Substitutions in a nanobody modeled against Hsp31

The target is molecular chaperone Hsp31 and glyoxalase 3, from Streptomycetaceae: MPVMPAVNAAKNVLFVLTSHDVLGRTGAPTGFHLGETAVPWHRLRADGHTVDFVSVRGGRPPVVGHDPADPAQRAFMADPDGGGRLSRTLRPEEVEPGAYAGVFFVGGHGTMWDFRGHPVLHAIGRQVYESGGVLAAICHGPAVLVDLTLSDGSHLVDGRELTAFSNASESMRGLADVVPFPLQTALEEAGASFSAARDRSPHVVVSGRLVTGQNPQSSAGLGDRMAELLLAHPERRP

The starting nanobody, numbered sequentially along its chain, is: QVQLQESGGGLVQAGGSLRLSCAASGNTYSLYIVGWYRQAPGKEREFVAAIIFRSITEYADSVKGRFTISRDNAKNTVYLQMNSLKPEDTAVYYCASNSRVYWGQGTQVTVSS

Predicted structure:
Amino acid sequence: MPVMPAVNAAKNVLFVLTSHDVLGRTGAPTGFHLGETAVPWHRLRADGHTVDFVSVRGGRPPVVGHDPADPAQRAFMADPDGGGRLSRTLRPEEVEPGAYAGVFFVGGHGTMWDFRGHPVLHAIGRQVYESGGVLAAICHGPAVLVDLTLSDGSHLVDGRELTAFSNASESMRGLADVVPFPLQTALEEAGASFSAARDRSPHVVVSGRLVTGQNPQSSAGLGDRMAELLLAHPERRP
Amino acid sequence: QVQLQESGGGLVQAGGSLRLSCAASGNTYSLYIVGWYRQAPGKEREFVAAIIFRSITEYADSVKGRFTISRDNAKNTVYLQMNSLKPEDTAVYYCASNSRVYWGQGTQVTVSS
């Protein structure tokens, strides 16, 4: 029987999902990315953590990135604590940030419309981060970081290494003129030291308690880094 | 960076058994989402079996009851036990991790009549 380690207590993590469902002027559907949700969810559940879901409008957020051949997505969708919670996600105003040891801003192009400048999402991110928690974001989810300021008014990302969906990847999708702003450029203008791997390659960057991933391929690595950081911060044990 | 290496393939008579192994190496040891896939000549790659953690397993209908996926966390290895093999199981078998982001090189399984 393994000894229950003093530093491996179960913790609560909040997943933040976009509610935006139209890919700008193209009229095509968008939403949060299912793989970027399911894969880190499995990693955190493996350590006994719980996960709550919030979306910008609450209720059922729009989803993209379905892969019927992906067993991680199938298992997540079948789990009442995973996919079973997606029909009734919290509204941001219902979140108590002090209940969470980490917050994870999930990607999908929809985030480009409703994450940046959102005052309640900023407050959630700031409060979790400033209380010693882990802040993670993947793909387009780093849109929340562009204008996120700390209590002293400084940008959270100023002087920090990070990644996100790159300008190169956006151009390869033909969406540079569709998204409201160039995400990489906006993060760099906020003071971040941006890095990227080649398109569709896994890339995860850790800067203290900030963890960022470039794309859906980075989901498992991001989950691993989050789990490692949650283990290192025992003061948030339940 | 995860590298996956399959082993255990070979030639076997119909009705026989083989055990495939998928070992991970590199900077991450996260084998918590592993799938086996196979590709016969002239056919598309198809799902065979998957394991998530210790307890969630899934099988293609064509292999249920004959194949068993399992893991040994101490060895960071996932296994596919293949019993009652049929000629139609002949294929290159691949393991994949992290929702098919990382793939092994494949191992040939040939089942003779």

All structures here are computed models, and the binding outcomes drawn from them are predictions rather than measurements.

The first mutant is Phe53Tyr/Ser99Gly/Val101Thr. In CDR2, Phe53 rests against the target's His42 and Ala46, while in CDR3, Ser99 hydrogen bonds to target Asp70 and Val101 contacts target Pro202 and Gln217. The mutant underperforms the starting design in silico. It has no reliable pose, though glycine necessarily removes the hydroxyl available to Asp70.

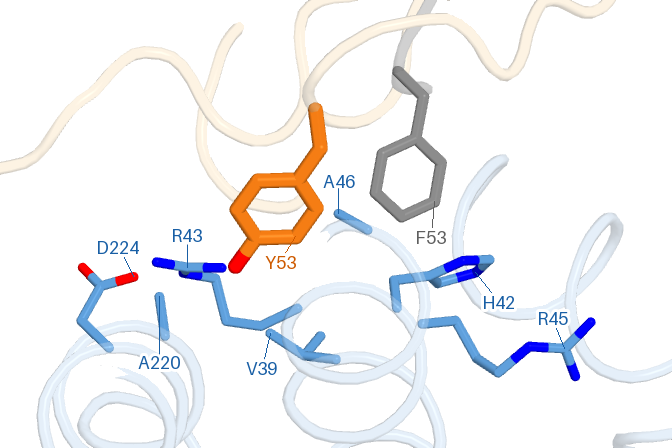
Phe53Tyr near target His42, Arg43 and Ala46, with the old side chain gray, the new one orange and target residues blue. Throughout, dashed lines are the polar contacts of just the one model drawn; a bond that most other predictions lack is treated as absent in the text.

Ser99His/Arg100His/Tyr102Trp alters three CDR3 residues: the serine bonded to target Asp70, an arginine that pairs with Asp67 and touches Ala69, and a tyrosine lying on Pro202. Predicted affinity decreases sharply, and the binding mode is uncertain. Histidine, shorter than arginine and mostly neutral, is probably a poor partner for Asp67.

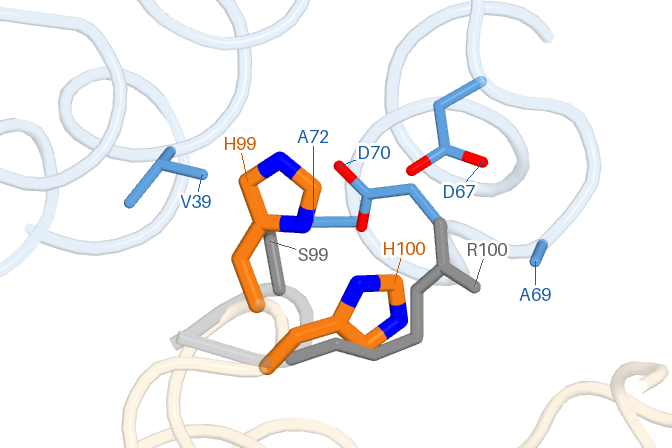
Ser99His and Arg100His with target Asp67, Ala69 and Asp70.

Val34Met changes a CDR1 residue with no persistent target contact. This mutant is far inferior by the score and cannot be placed with confidence. The contacts do not explain it, but this position usually faces the nanobody core, where a longer side chain could disturb the loops.

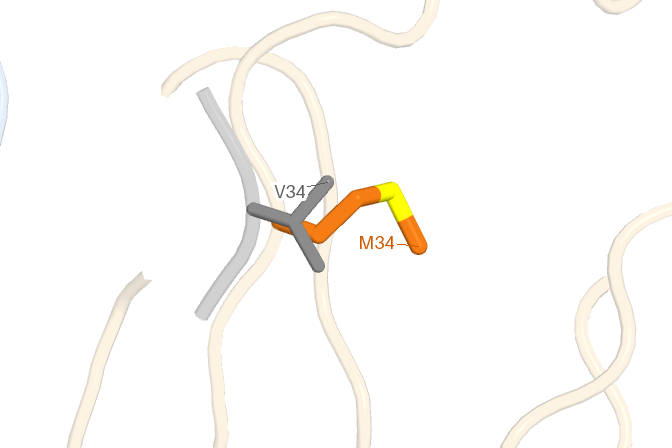
Val34Met, with no target residue near enough to be drawn.

Thr28Val/Ile33Leu/Phe53Met spans CDR1 and CDR2. Thr28 makes no steady contact, Ile33 sits against target Val39 and Ala72, and Phe53 covers His42 and Ala46. The result is expected to be a much weaker binder. Leucine's different branching may fit poorly at 33, but without a dependable pose or separate substitutions the cause remains open.

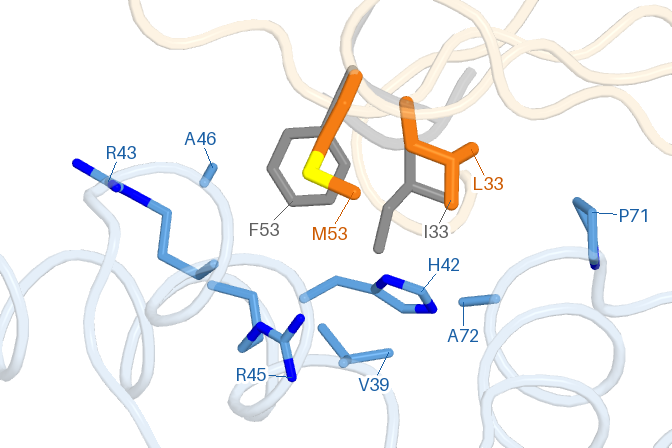
Ile33Leu and Phe53Met among target Val39, His42, Ala46 and Ala72.

In Ile52Lys/Ile56Leu/Tyr102Ile, the old CDR2 isoleucines lean on target His42 and graze Ala75, respectively, and Tyr102 meets Pro202. The mutant underperforms badly in silico, with no convincing complex. Putting a charge where Ile52 makes a nonpolar contact is one plausible cost. The starting design remains the running best.

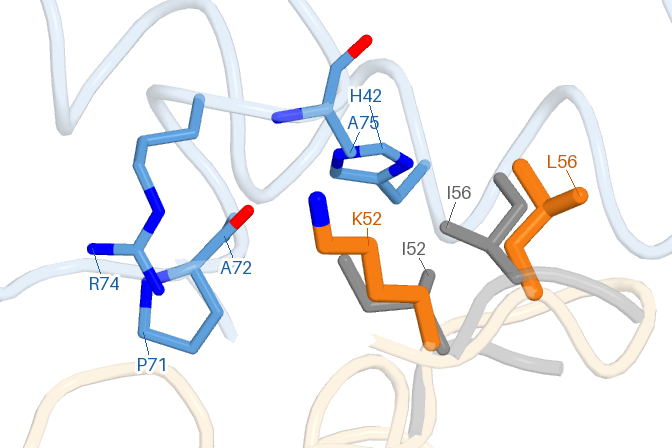
Ile52Lys and Ile56Leu, overlaid on the earlier design's pose, near target His42, Pro71 and Ala75.

Next comes Ala50Gly/Phe53Met/Val101Thr. Ala50, in CDR2, contacts target Pro71, Phe53 lies on His42 and Ala46, and Val101 on Pro202 and Gln217. Predicted affinity increases greatly, and this becomes the running best. Gly50 only brushes Pro71, Met53 keeps Ala46, and Thr101 keeps Pro202. The gains are in the nanobody framework, where Tyr37 now packs against target Ala69, and Phe47 against Ala69 and Arg74. Removing the methyl at 50 may let this target loop settle closer. Met53 and Thr101 each appeared in an unsuccessful mutant, which makes Gly50 an attractive explanation, although nothing isolates it.

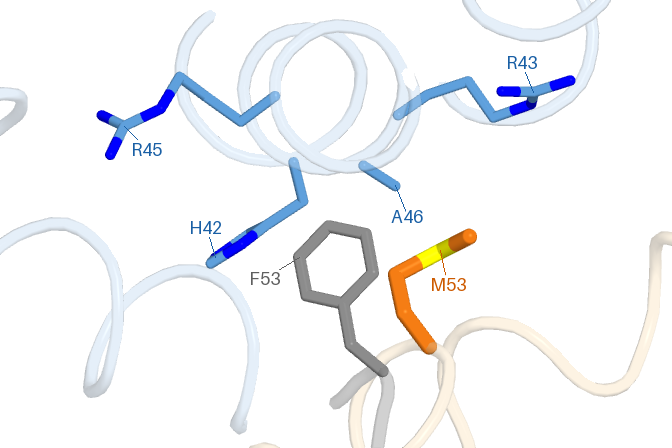
Phe53Met beside target His42, Arg43 and Ala46.

On this background, Asn98Lys replaces a CDR3 residue that contacts target Ala220. It is far inferior by the score. Lys98 still reaches Ala220, but neighboring Ser99 loses its hydrogen bond to target Asp70, suggesting that the long, charged side chain unsettles CDR3.

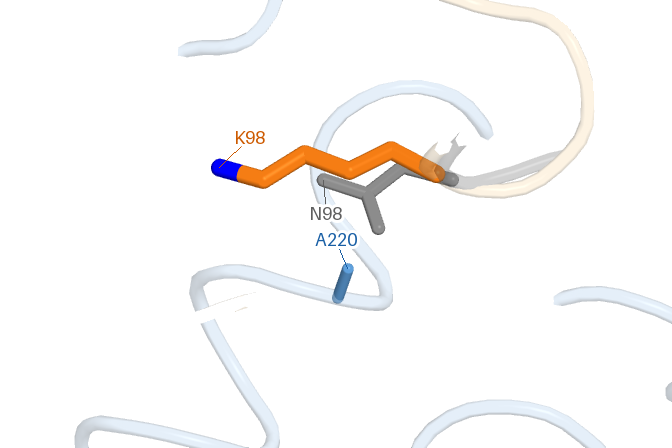
Asn98Lys next to target Ala220.

Tyr29Phe/Ile52Gln/Glu58Tyr follows. Tyr29, in CDR1, skims target Arg43 and Asp224. Ile52 now nestles among His42, Pro71 and Ala72, while Glu58, in CDR2, lies along Pro71, Arg74 and Ala75 and forms a salt bridge with the arginine. The mutant is expected to bind much more weakly, and its pose is unresolved. A polar amide at 52 or a bulky ring at 58 could each spoil the fit around Pro71.

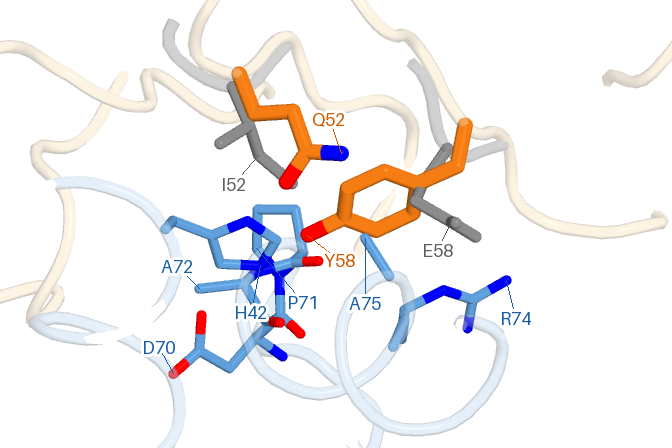
Glu58Tyr and Ile52Gln, overlaid on the earlier design's pose, around target His42, Pro71, Ala72 and Arg74.

Tyr32Trp/Ile52Asn/Asn98Met again changes Ile52 and Asn98, with their respective contacts around target Pro71 and at Ala220. Tyr32, in CDR1, packs against target Val39, Arg43 and Ala220 and hydrogen bonds to the backbone of Val39 and Ala220. Predicted affinity falls steeply, and no trustworthy pose emerges. Tryptophan is larger and lacks the tyrosine hydroxyl, and position 52 has again turned polar, so either could be responsible.

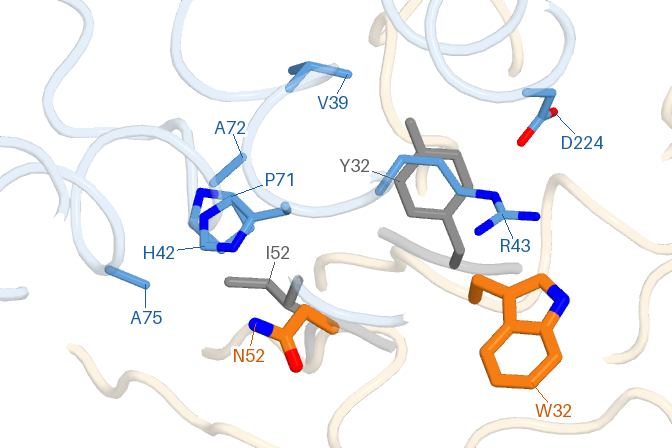
Tyr32Trp and Ile52Asn, overlaid on the earlier design's pose, near target Val39, His42, Arg43 and Pro71.

Arg54Gly removes a CDR2 side chain that has no lasting contact with the target. It outperforms the running best in silico and is carried forward. Gly54 makes no steady contact either, so the contacts offer no explanation. Glycine may ease the CDR2 turn, or shedding a positive charge may help near the target helix bearing Arg43.

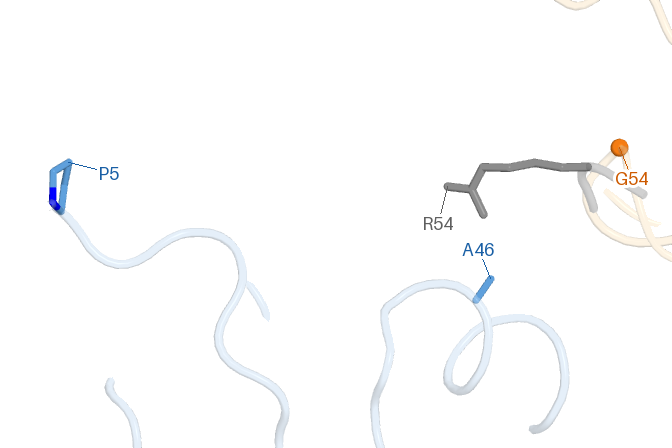
Arg54Gly with target Pro5 and Ala46.

Thr28Pro/Glu58Tyr/Arg100Gly changes the noncontacting Thr28 along with Glu58 and Arg100, which form salt bridges to target Arg74 and Asp67, respectively. By the score it is greatly inferior, and its placement is uncertain. Neither ion pair can survive these substitutions, and proline also constrains CDR1, so there are several possible causes.

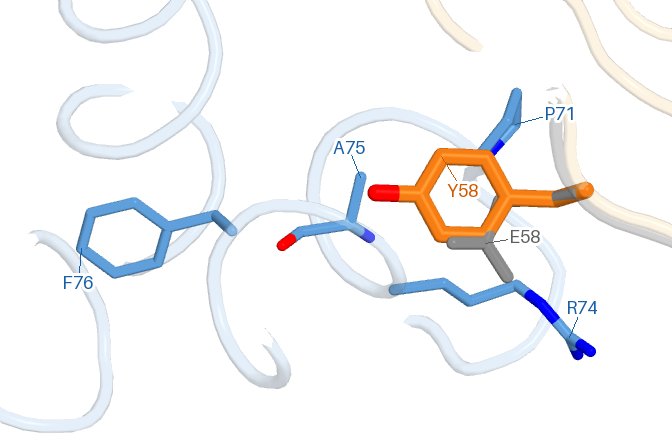
Glu58Tyr, overlaid on the earlier design's pose, beside target Pro71, Arg74 and Ala75.

In Tyr29Gln/Gly50Ala/Thr101Leu, Tyr29 starts out lightly touching target Asp224 and Arg225, Gly50 grazes Pro71, and Thr101 contacts Pro202 and Gln217. A much weaker binder is expected, with no well-defined pose. This fits the idea that position 50 should leave room for Pro71, but the larger leucine at 101 or the glutamine at 29 could also be at fault.

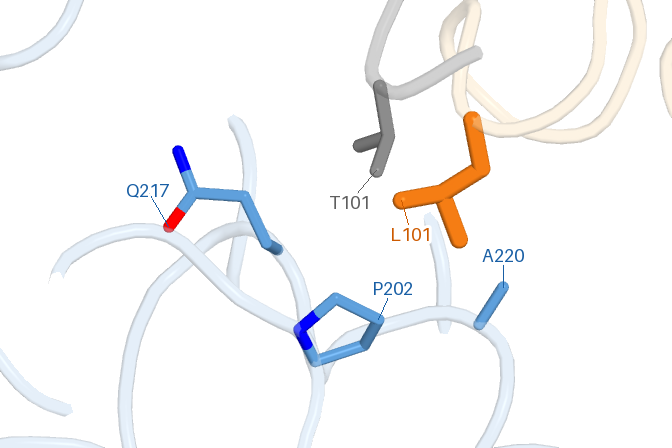
Thr101Leu near target Pro202, Gln217 and Ala220.

Tyr29Glu/Glu58Gln/Tyr102Phe changes that same peripheral Tyr29, the glutamate paired with target Arg74, and a tyrosine now only just reaching Pro202. It is superior by the score and becomes the running best. Glu29 forms a salt bridge with target Arg225, despite the like charge of target Glu228 nearby. The nanobody's Ser30 gains packing on Ala220 and a hydrogen bond to Asp224, while Asn98 slips away from Ala220. Gln58 gives up the salt bridge but still lies along Pro71, Arg74 and Ala75, and Phe102 remains marginal. Better anchoring of CDR1 is the likeliest benefit, though the substitutions are not separated. The ion pair at 58 is evidently dispensable here.

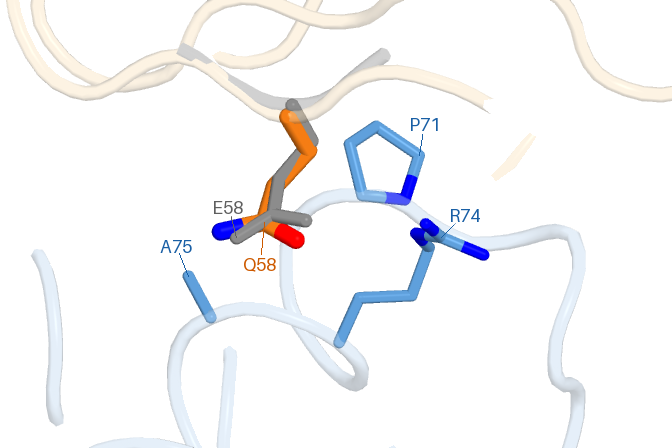
Glu58Gln alongside target Pro71, Arg74 and Ala75.

Ile33Thr alters just the CDR1 residue set against target Val39 and Ala72. Predicted affinity decreases substantially. Thr33 keeps Ala72 but loses Val39. Although Tyr32 gains a hydrogen bond to target Asp224, the nanobody loses the Glu29 salt bridge, the packing of Ser30 on Ala220 and that of Ile52 on Ala72. Threonine seems too short and polar to span this nonpolar site, and the effect spreads to both CDR1 and CDR2.

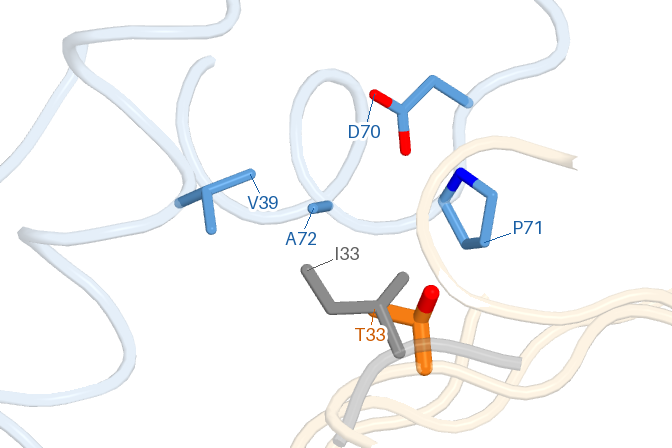
Ile33Thr with target Val39, Pro71 and Ala72.

Ile33Thr/Asn98Gly/Ser99Arg replaces Ile33 on target Val39 and Ala72, Asn98 in slight contact with Ala220, and Ser99 bonded to Asp70. It underperforms the running best by a wide margin in silico and yields no credible pose. Thr33 is already costly alone, and the other substitutions do not rescue it, even though arginine might in principle pair with Asp70.

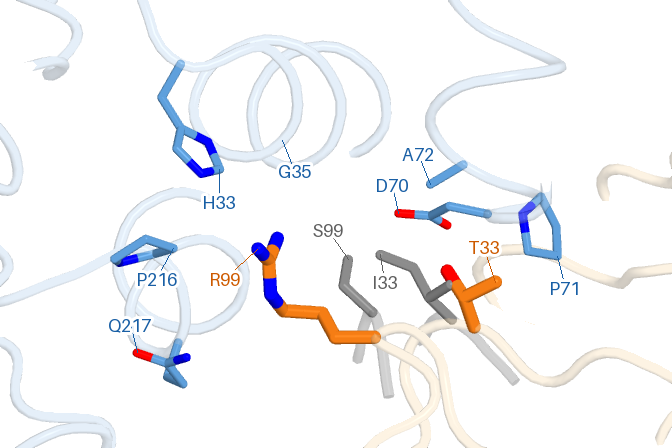
Ile33Thr and Ser99Arg near target Asp70, Pro71, Ala72 and Gln217.

The best design overall therefore carries Tyr29Glu/Ala50Gly/Phe53Met/Arg54Gly/Glu58Gln/Thr101 in place of Val101, and Tyr102Phe. Its interface is modeled with confidence, and it is expected to be a far stronger binder than the starting nanobody.

Its sequence is: QVQLQESGGGLVQAGGSLRLSCAASGNTESLYIVGWYRQAPGKEREFVAGIIMGSITQYADSVKGRFTISRDNAKNTVYLQMNSLKPEDTAVYYCASNSRTFWGQGTQVTVSS

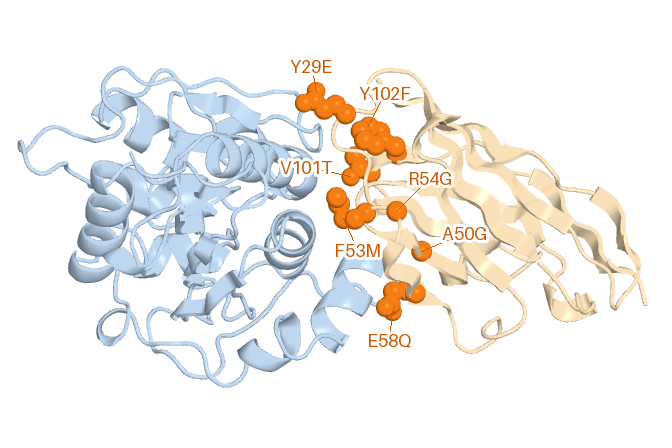
The final complex, with the target pale blue, the nanobody pale orange and side chains that differ from the start as orange spheres.

Against this target, the predictions favor close nonpolar packing around Val39, His42, Pro71 and Ala72. The nanobody supplies it with Ile33, whose importance is shown directly, and Ile52, where every polar replacement belongs to a poorer mutant. Tyr32 lies against target Val39, Arg43, Ala220 and Asp224 and bonds to the backbone of Ala220, while Met53 covers Arg43 and Ala46. Framework Tyr37 and Phe47 provide aromatic surfaces for the target stretch from Ala69 to Arg74, apparently helped by glycine at 50. Glycine is also preferred to arginine at 54.

Around that center, the models favor well-placed polar partners: an acid at 29 for target Arg225, serines at 30 and 99 for Asp224 and Asp70, and arginine at 100 for Asp67. Neutral glutamine suffices at 58, and a compact threonine at 101 meets target Gln217. The substitutions most clearly disfavored are threonine at 33, methionine at 34 and lysine at 98. Polar residues at 52, tryptophan at 32, tyrosine at 58 and replacements for Ser99 or Arg100 also look best avoided, although that evidence comes only from combined substitutions.